# Substitutions in a minibinder against a Chloroflexota transcriptional repressor

The target is a transcriptional repressor from Chloroflexota, possibly just one domain of it.

Target sequence: MSCEATTIAIVKNTGHRMTPQRLLILSAIRHANGHVTVSQIGSRVRESYPTIDVSTVYRNLTTLRDLRLVSETRIDGGESQYEWIDQDKHHHIICRNCSAIVQIDDTYLESLAQSLMKDYDFTLDTDHFTIHGVCATCLK

Starting binder: NKEKRRRAIRDLLEELQFLMNVVDEEKEKKEKGTSDKKLLKKVKKKYKKAKKKAKKYLKKFKKNSEDRELISELIELMDEAIETVDELLDLN

The two are predicted to dock like this:
């Protein structure tokens, strides 16, 4: 089984379909290093599709988020940032003081998920997980 | 070479978006009993030609994994579109 077949099936099963413009937007997000803003996504996409308008980018981001193919993070009331959700389930810790975002290894969440299942018979949703705290720099 | 890759991808994206719009219109017409089967056969041929072009780009653009991944996804989209056209032509 490939994740690519699952992605197309997910989009189809939700009453949406993958379009060429949506694939381009998703590709721009998937190949970014970390989080990207709408402005950065638009700039990257216009390199290959210069006539795409901003409203089309916003609509596709909303759809991709609703399909759980991208995650949206809002930091201190600023501009939303987007990140690709893949099968390796990269997760974040966020400093509430300086808004630093650190992507953490999936294995940290696997341990938590095992404990919650064992102790509470609870299945943790690990598609995207964000933990807020204070970084060491801000604690000085 | 970067410019040639971007132009190839842009041409594919524009062609696929156009063909998808045609299929959408024919899908609505089929619900009303007025679908144009001759046009749908032409669209299927255009999807098959675009797929062959995309596969040639995969061989030509070996050095950029982002572009190759996108082209591979566009090929999967073309295969799904061909299945949709076949359903509209009652070939399933």
């Amino acid at each position: 089984m490939s994740c690519e077949a699952t992605t197309i099936a997910i989009v189809k099963n939700t009453g949406h379909r993958m379009t060429p413009q949506r694939l381009l937007i998703l590709s721009a997000i998937r190949h970014a290093n970390g989080h990207v803003t709408v402005s950065q996504i638009g700039s990257r996409v216009r390199e290959s599709y210069p006539t795409i308008d901003v409203s089309t980018v916003y609509r596709n981001l909303t759809t991709l988020r609703d399909l759980r193919l991208v995650s949206e993070t809002r930091i201190d009331g600023g501009e939303s940032q987007y990140e690709w959700i893949d099968q390796d389930k990269h997760h974040h810790i966020i400093c509430r003081n300086c808004s630093a975002i650190v992507q953490i290894d999936d294995t940290y969440l696997e341990s938590l998920a095992q404990s919650l299942m064992k102790d509470y018979d609870f299945t943790l949703d690990t598609d995207h997980f964000t933990i807020h705290g204070v970084c060491a720099t801000c604690l000085k | 070479n970067k410019e040639k890759r971007r132009r190839a991808i842009r041409d594919l994206l524009e062609e696929l978006q156009f063909l998808m719009n045609v299929v959408d219109e024919e899908k609505e017409k089929k619900e009303k009993g007025t679908s144009d089967k001759k046009l749908l056969k032409k669209v299927k041929k255009k999807y098959k030609k675009a797929k062959k072009k995309a596969k040639k780009y995969l061989k030509k653009f070996k050095k950029n994994s982002e572009d190759r991944e996108l082209i591979s996804e566009l090929i999967e989209l073309m295969d799904e579109a061909i299945e949709t056209v076949d359903e509209l032509l009652d070939l399933n």

Every structure and effect described here is a computer prediction rather than a measurement.

## Variant 1

Problem: What happens on changing Leu70 to Ile in the binder's third helix?

Solution: Predicted affinity is lower. Leu70 rests against target Leu23 and Leu24, whereas Ile reaches only Leu24, and binder Leu16, Leu74 and Leu77 also lose contacts. Branching near the backbone probably fits this hydrophobic patch less well.

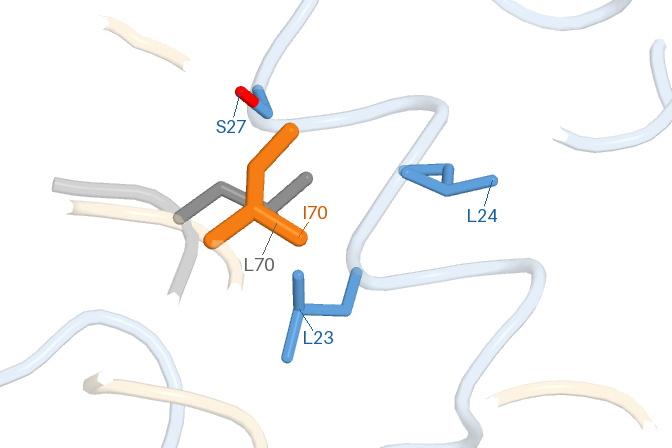
Leu70 to Ile beside target Leu23, Leu24 and Ser27, with the old side chain gray, the new one orange and target residues blue. These views use one predicted model apiece and draw its polar contacts as dashes; some don't hold up in repeat predictions, and the text doesn't count them.

## Variant 2

Problem: How does Leu77 to Ile, further along that helix, fare?

Solution: It lowers predicted affinity. Leu77 covers target Met18, Thr19, Pro20 and Leu23, but Ile misses Thr19 and Pro20. Since the two side chains are isomers, shape is the likely cause.

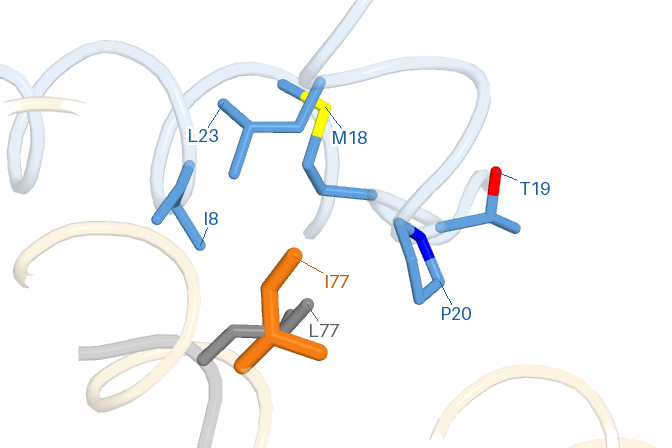
Leu77 to Ile with target Ile8, Met18, Thr19, Pro20 and Leu23.

## Variant 3

Problem: What follows from Arg6 to His in the binder's first helix?

Solution: Predicted affinity is about the same. The salt bridge to target Glu47 goes, but His still touches that residue and hydrogen-bonds to its backbone, which may compensate.

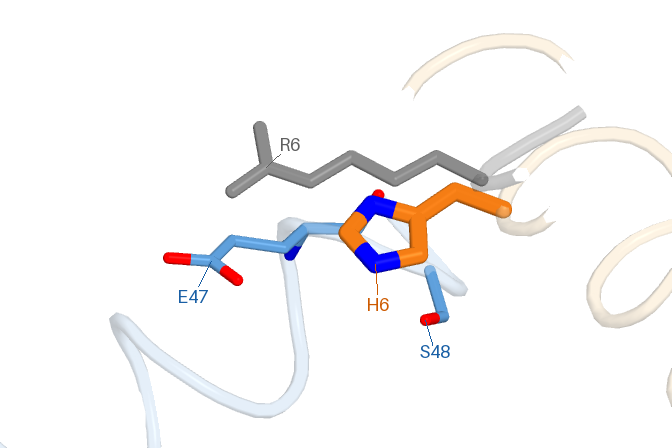
Arg6 to His near target Glu47 and Ser48.

## Variant 4

Problem: What comes of combining Asp24 to Gln with Leu74 to Asn?

Solution: Predicted affinity is far lower, and no reliable binding arrangement emerges. In the parent sequence, Asp24 forms a salt bridge with target Arg17, and Leu74 touches target Pro20. Losing either the charge or the hydrophobic side chain could be responsible.

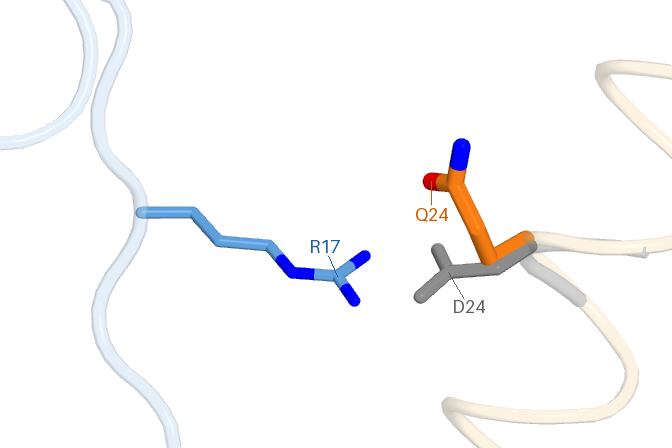
Asp24 to Gln near target Arg17, with the variant laid onto the earlier design's pose.

## Variant 5

Problem: What is the effect of shortening Glu69 to Asp?

Solution: Predicted affinity barely changes. Asp keeps the hydrogen bond to target His31 and settles against that residue, but gives up the salt bridge to target Arg30. That bridge appears dispensable here.

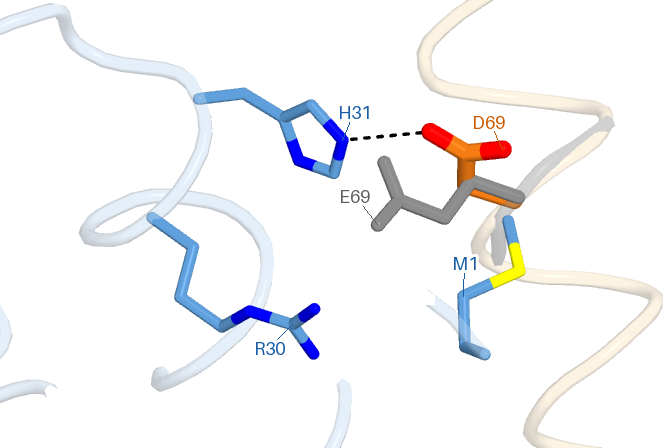
Glu69 to Asp with target Met1, Arg30 and His31.

## Variant 6

Problem: What does Leu13 to Phe do in the first helix?

Solution: The variant has lower predicted affinity. Phe keeps leucine's contacts with target Pro20 and Leu24 and adds Gln21 and Tyr49, while binder Leu74 loses Pro20. The ring may shift the neighbouring packing, so touching more residues need not mean fitting better.

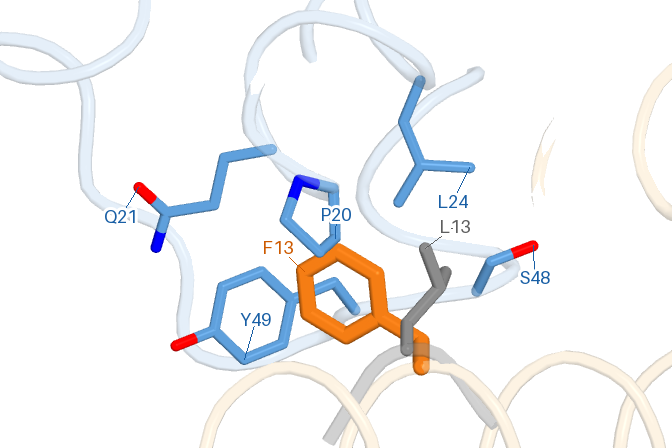
Leu13 to Phe among target Pro20, Gln21, Leu24, Ser48 and Tyr49.

## Variant 7

Problem: How does Glu66 to Asp fare alongside Leu77 to Ala?

Solution: Predicted affinity is much lower, leaving the binder without a dependable placement. Glu66 ordinarily touches target His31 and pairs with target Arg44, while Leu77 covers the patch around target Pro20. Both replacements are shorter and may fall short of those partners, though their effects cannot be separated.

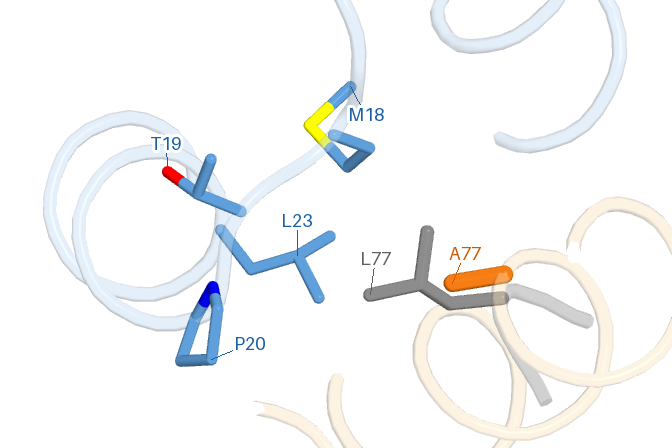
Leu77 to Ala with target Met18, Thr19, Pro20 and Leu23.

## Variant 8

Problem: What about Leu70 to Phe together with Glu76 to Gln?

Solution: Predicted affinity holds roughly steady. Phe keeps target Leu23 and Leu24 and adds Ser27, while Gln, like Glu, touches target Ile8. Elsewhere, binder Leu16 and Leu74 lose target Pro20, and Arg6 loses its salt bridge. Position 70 seems to have room for a ring, at least in this pairing.

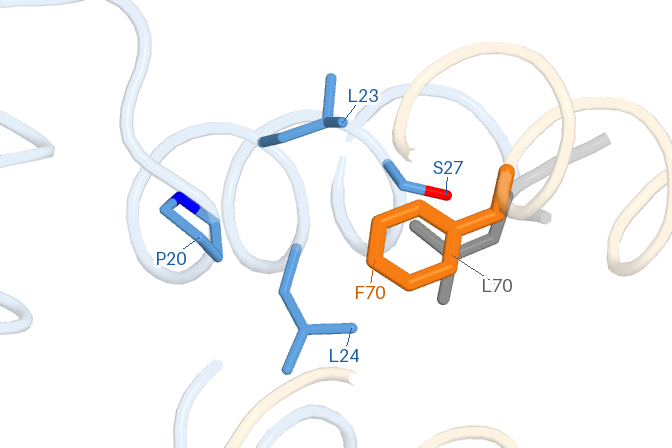
Leu70 to Phe beside target Pro20, Leu23, Leu24 and Ser27.

## Variant 9

Problem: What results from Glu73 to Phe in the third helix?

Solution: Lower affinity is predicted. Glu73 touches target Leu23 and forms a salt bridge with target Arg30. Phe touches both, plus target Glu4 and Thr7, but cannot pair with the charge. That loss may explain the decline, as may binder Leu16 and Leu74 parting from target Pro20.

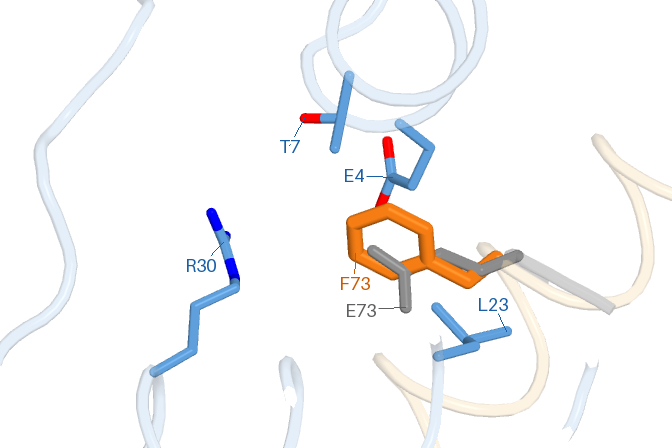
Glu73 to Phe with target Glu4, Thr7, Leu23 and Arg30.

## Variant 10

Problem: What happens with Leu77 to Met?

Solution: Predicted affinity ends up lower. Met retains all of leucine's partners and adds target Ile8, although binder Leu74 loses target Pro20. The contacts hardly explain the result. Taken with the Ile variant, it suggests that leucine's particular shape suits this site.

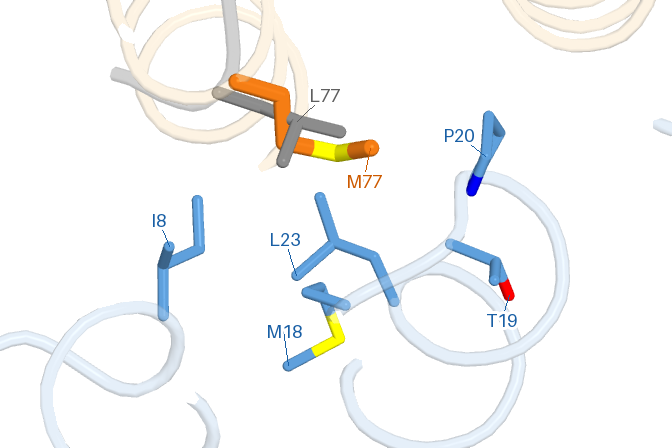
Leu77 to Met with target Ile8, Met18, Thr19, Pro20 and Leu23.

## Variant 11

Problem: How does Leu13 to Phe behave when paired with Leu70 to Thr?

Solution: Predicted affinity is far lower, and the modelled complex is too uncertain to read contacts from. Both original leucines touch target Leu24. Phe13 alone costs less, so Thr70 probably adds to the damage by putting a small, polar, branched side chain against a hydrophobic surface.

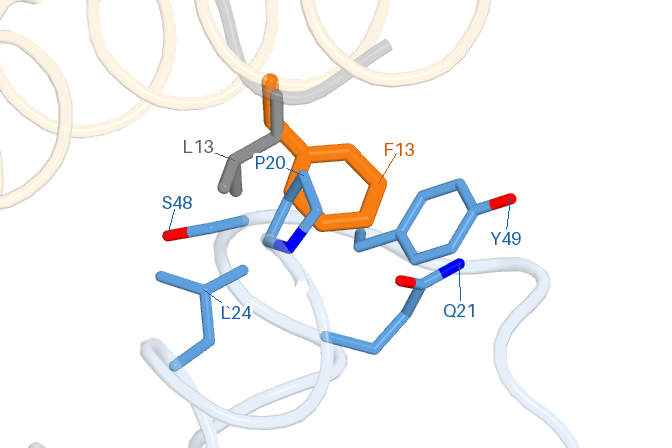
Leu13 to Phe near target Pro20, Gln21, Leu24, Ser48 and Tyr49.

## Variant 12

Problem: What does Ser65 to Pro, at the start of the third helix, do?

Solution: Predicted affinity is higher, and this variant becomes the parent sequence. Neither residue makes steady contact with the target, and binder Glu66 loses its salt bridge to target Arg44, so contacts do not explain the gain. Proline often suits a helix's first turn and may stiffen this one.

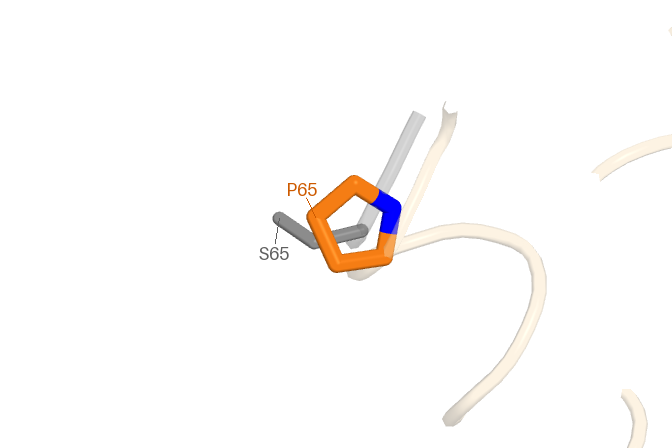
Ser65 to Pro, with no target residue close enough to be drawn.

## Variant 13

Problem: What follows from Leu70 to Tyr with Ala81 to Leu?

Solution: The pair gives higher predicted affinity, and both substitutions join the parent sequence. Tyr keeps target Leu23 and Leu24 and adds a hydrogen bond to the backbone of target Pro20. Binder Gln17 gains target Pro20 and Gln21, and binder Glu80 gains target Ile8. Position 81 has no steady target contact before or after. The hydrogen bond is a plausible cause, but neither substitution is tested alone.

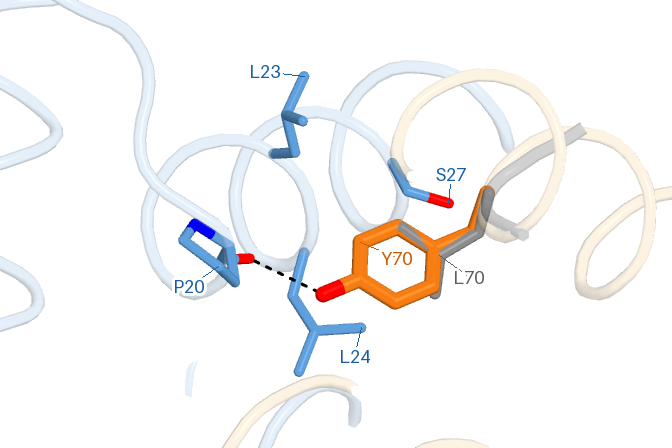
Leu70 to Tyr beside target Pro20, Leu23, Leu24 and Ser27.

## Variant 14

Problem: What is the effect of Asp86 to Ser, late in the third helix?

Solution: Predicted affinity is lower. Neither side chain steadily touches the target, yet binder Gln17 loses target Gln21, and binder Glu76 loses a hydrogen bond to target Thr6. The effect seems indirect, and its route is unclear.

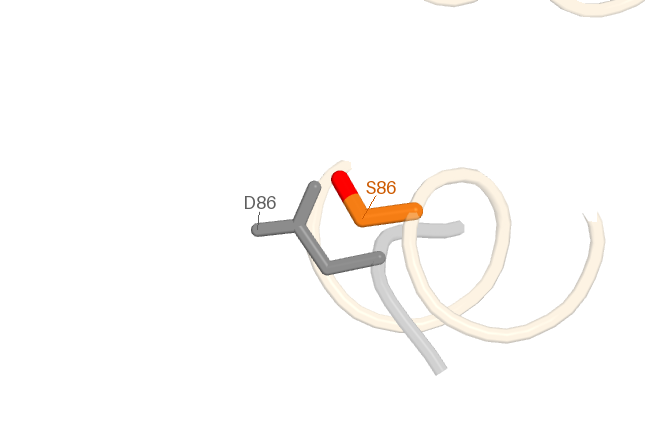
Asp86 to Ser, with no target residue near enough to be drawn.

## Variant 15

Problem: How does Arg10 to Gly in the first helix fare?

Solution: Higher affinity is predicted, so Gly10 enters the parent sequence. Arg10 leans on target Pro50, whereas Gly only grazes target Ser48. Binder Lys2 gains a salt bridge to target Glu47, and binder Arg6 now meets target Arg44 despite their like charges. Removing the long side chain may let this end of the helix sit closer.

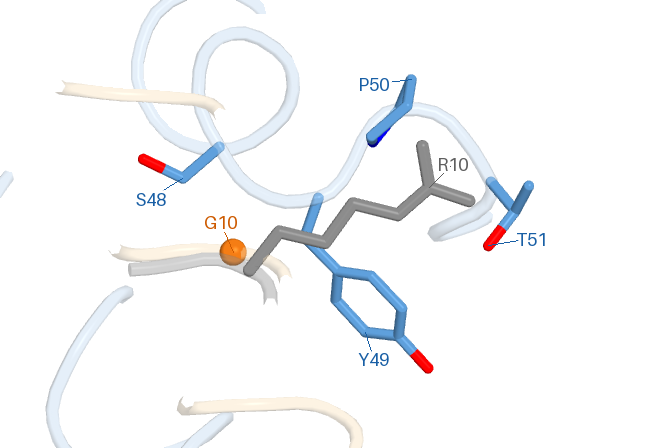
Arg10 to Gly near target Ser48, Tyr49, Pro50 and Thr51.

## Variant 16

Problem: What comes of Arg6 to Ser together with Leu74 to Met?

Solution: These substitutions give lower predicted affinity. Arg6 touches target Arg44, pairs with Glu47 and makes a backbone hydrogen bond to Ser48, while Ser merely brushes the last two. Met74 trades leucine's contact with target Pro20 for a faint one with Leu23, and binder Asp67 loses its salt bridge to target Arg44. Either substitution could be responsible.

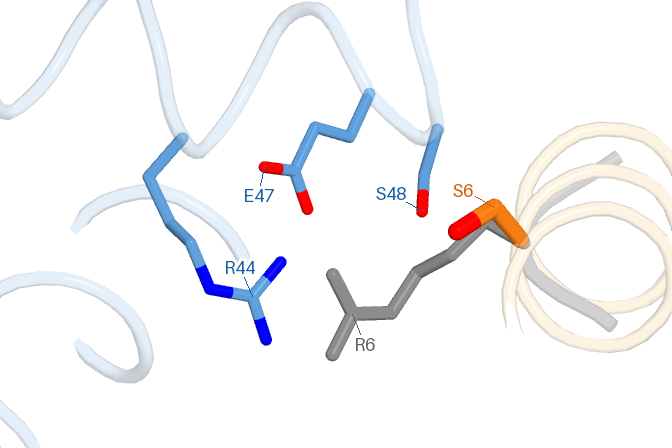
Arg6 to Ser with target Arg44, Glu47 and Ser48.

## What the target favors

The best design comes from variant 15 and carries Arg10 to Gly, Ser65 to Pro, Leu70 to Tyr and Ala81 to Leu. Its predicted affinity is far higher than that of the starting binder, and its interface is modelled with confidence.

Final binder: NKEKRRRAIGDLLEELQFLMNVVDEEKEKKEKGTSDKKLLKKVKKKYKKAKKKAKKYLKKFKKNPEDREYISELIELMDELIETVDELLDLN

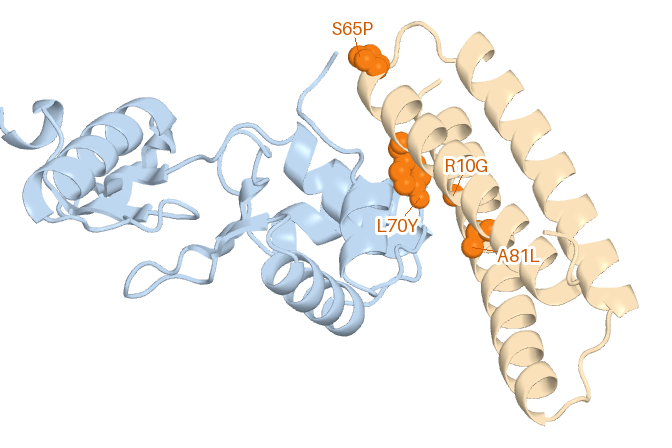
The whole final complex, with the target pale blue, the binder pale orange and side chains that differ from the start as orange spheres.

The predictions favor close hydrophobic packing around target Pro20, Leu23 and Leu24, supplied by binder Leu13, Leu16, Met20, Tyr70, Leu74 and Leu77. Leucine beats the alternatives tried at 13 and 77. Position 70 accepts an aromatic ring, with Tyr also offering a hydrogen bond to the target backbone.

Around that core, the modelled binder answers the target's charges: Asp24 meets target Arg17, Glu69 and Glu73 meet Arg30, Glu66 and Asp67 meet Arg44, and Lys2 and Arg6 meet Glu47. Asp at 69 and His at 6 are tolerated in the starting binder. The predictions also favor Gly at 10, Pro at 65 and keeping Asp at 86, none of which makes substantial target contact.

They disfavor Ile at 70 or 77, Met at 77, and Phe at 13 or 73. Small or polar replacements for the core leucines also look best avoided, although each is tested only alongside another substitution.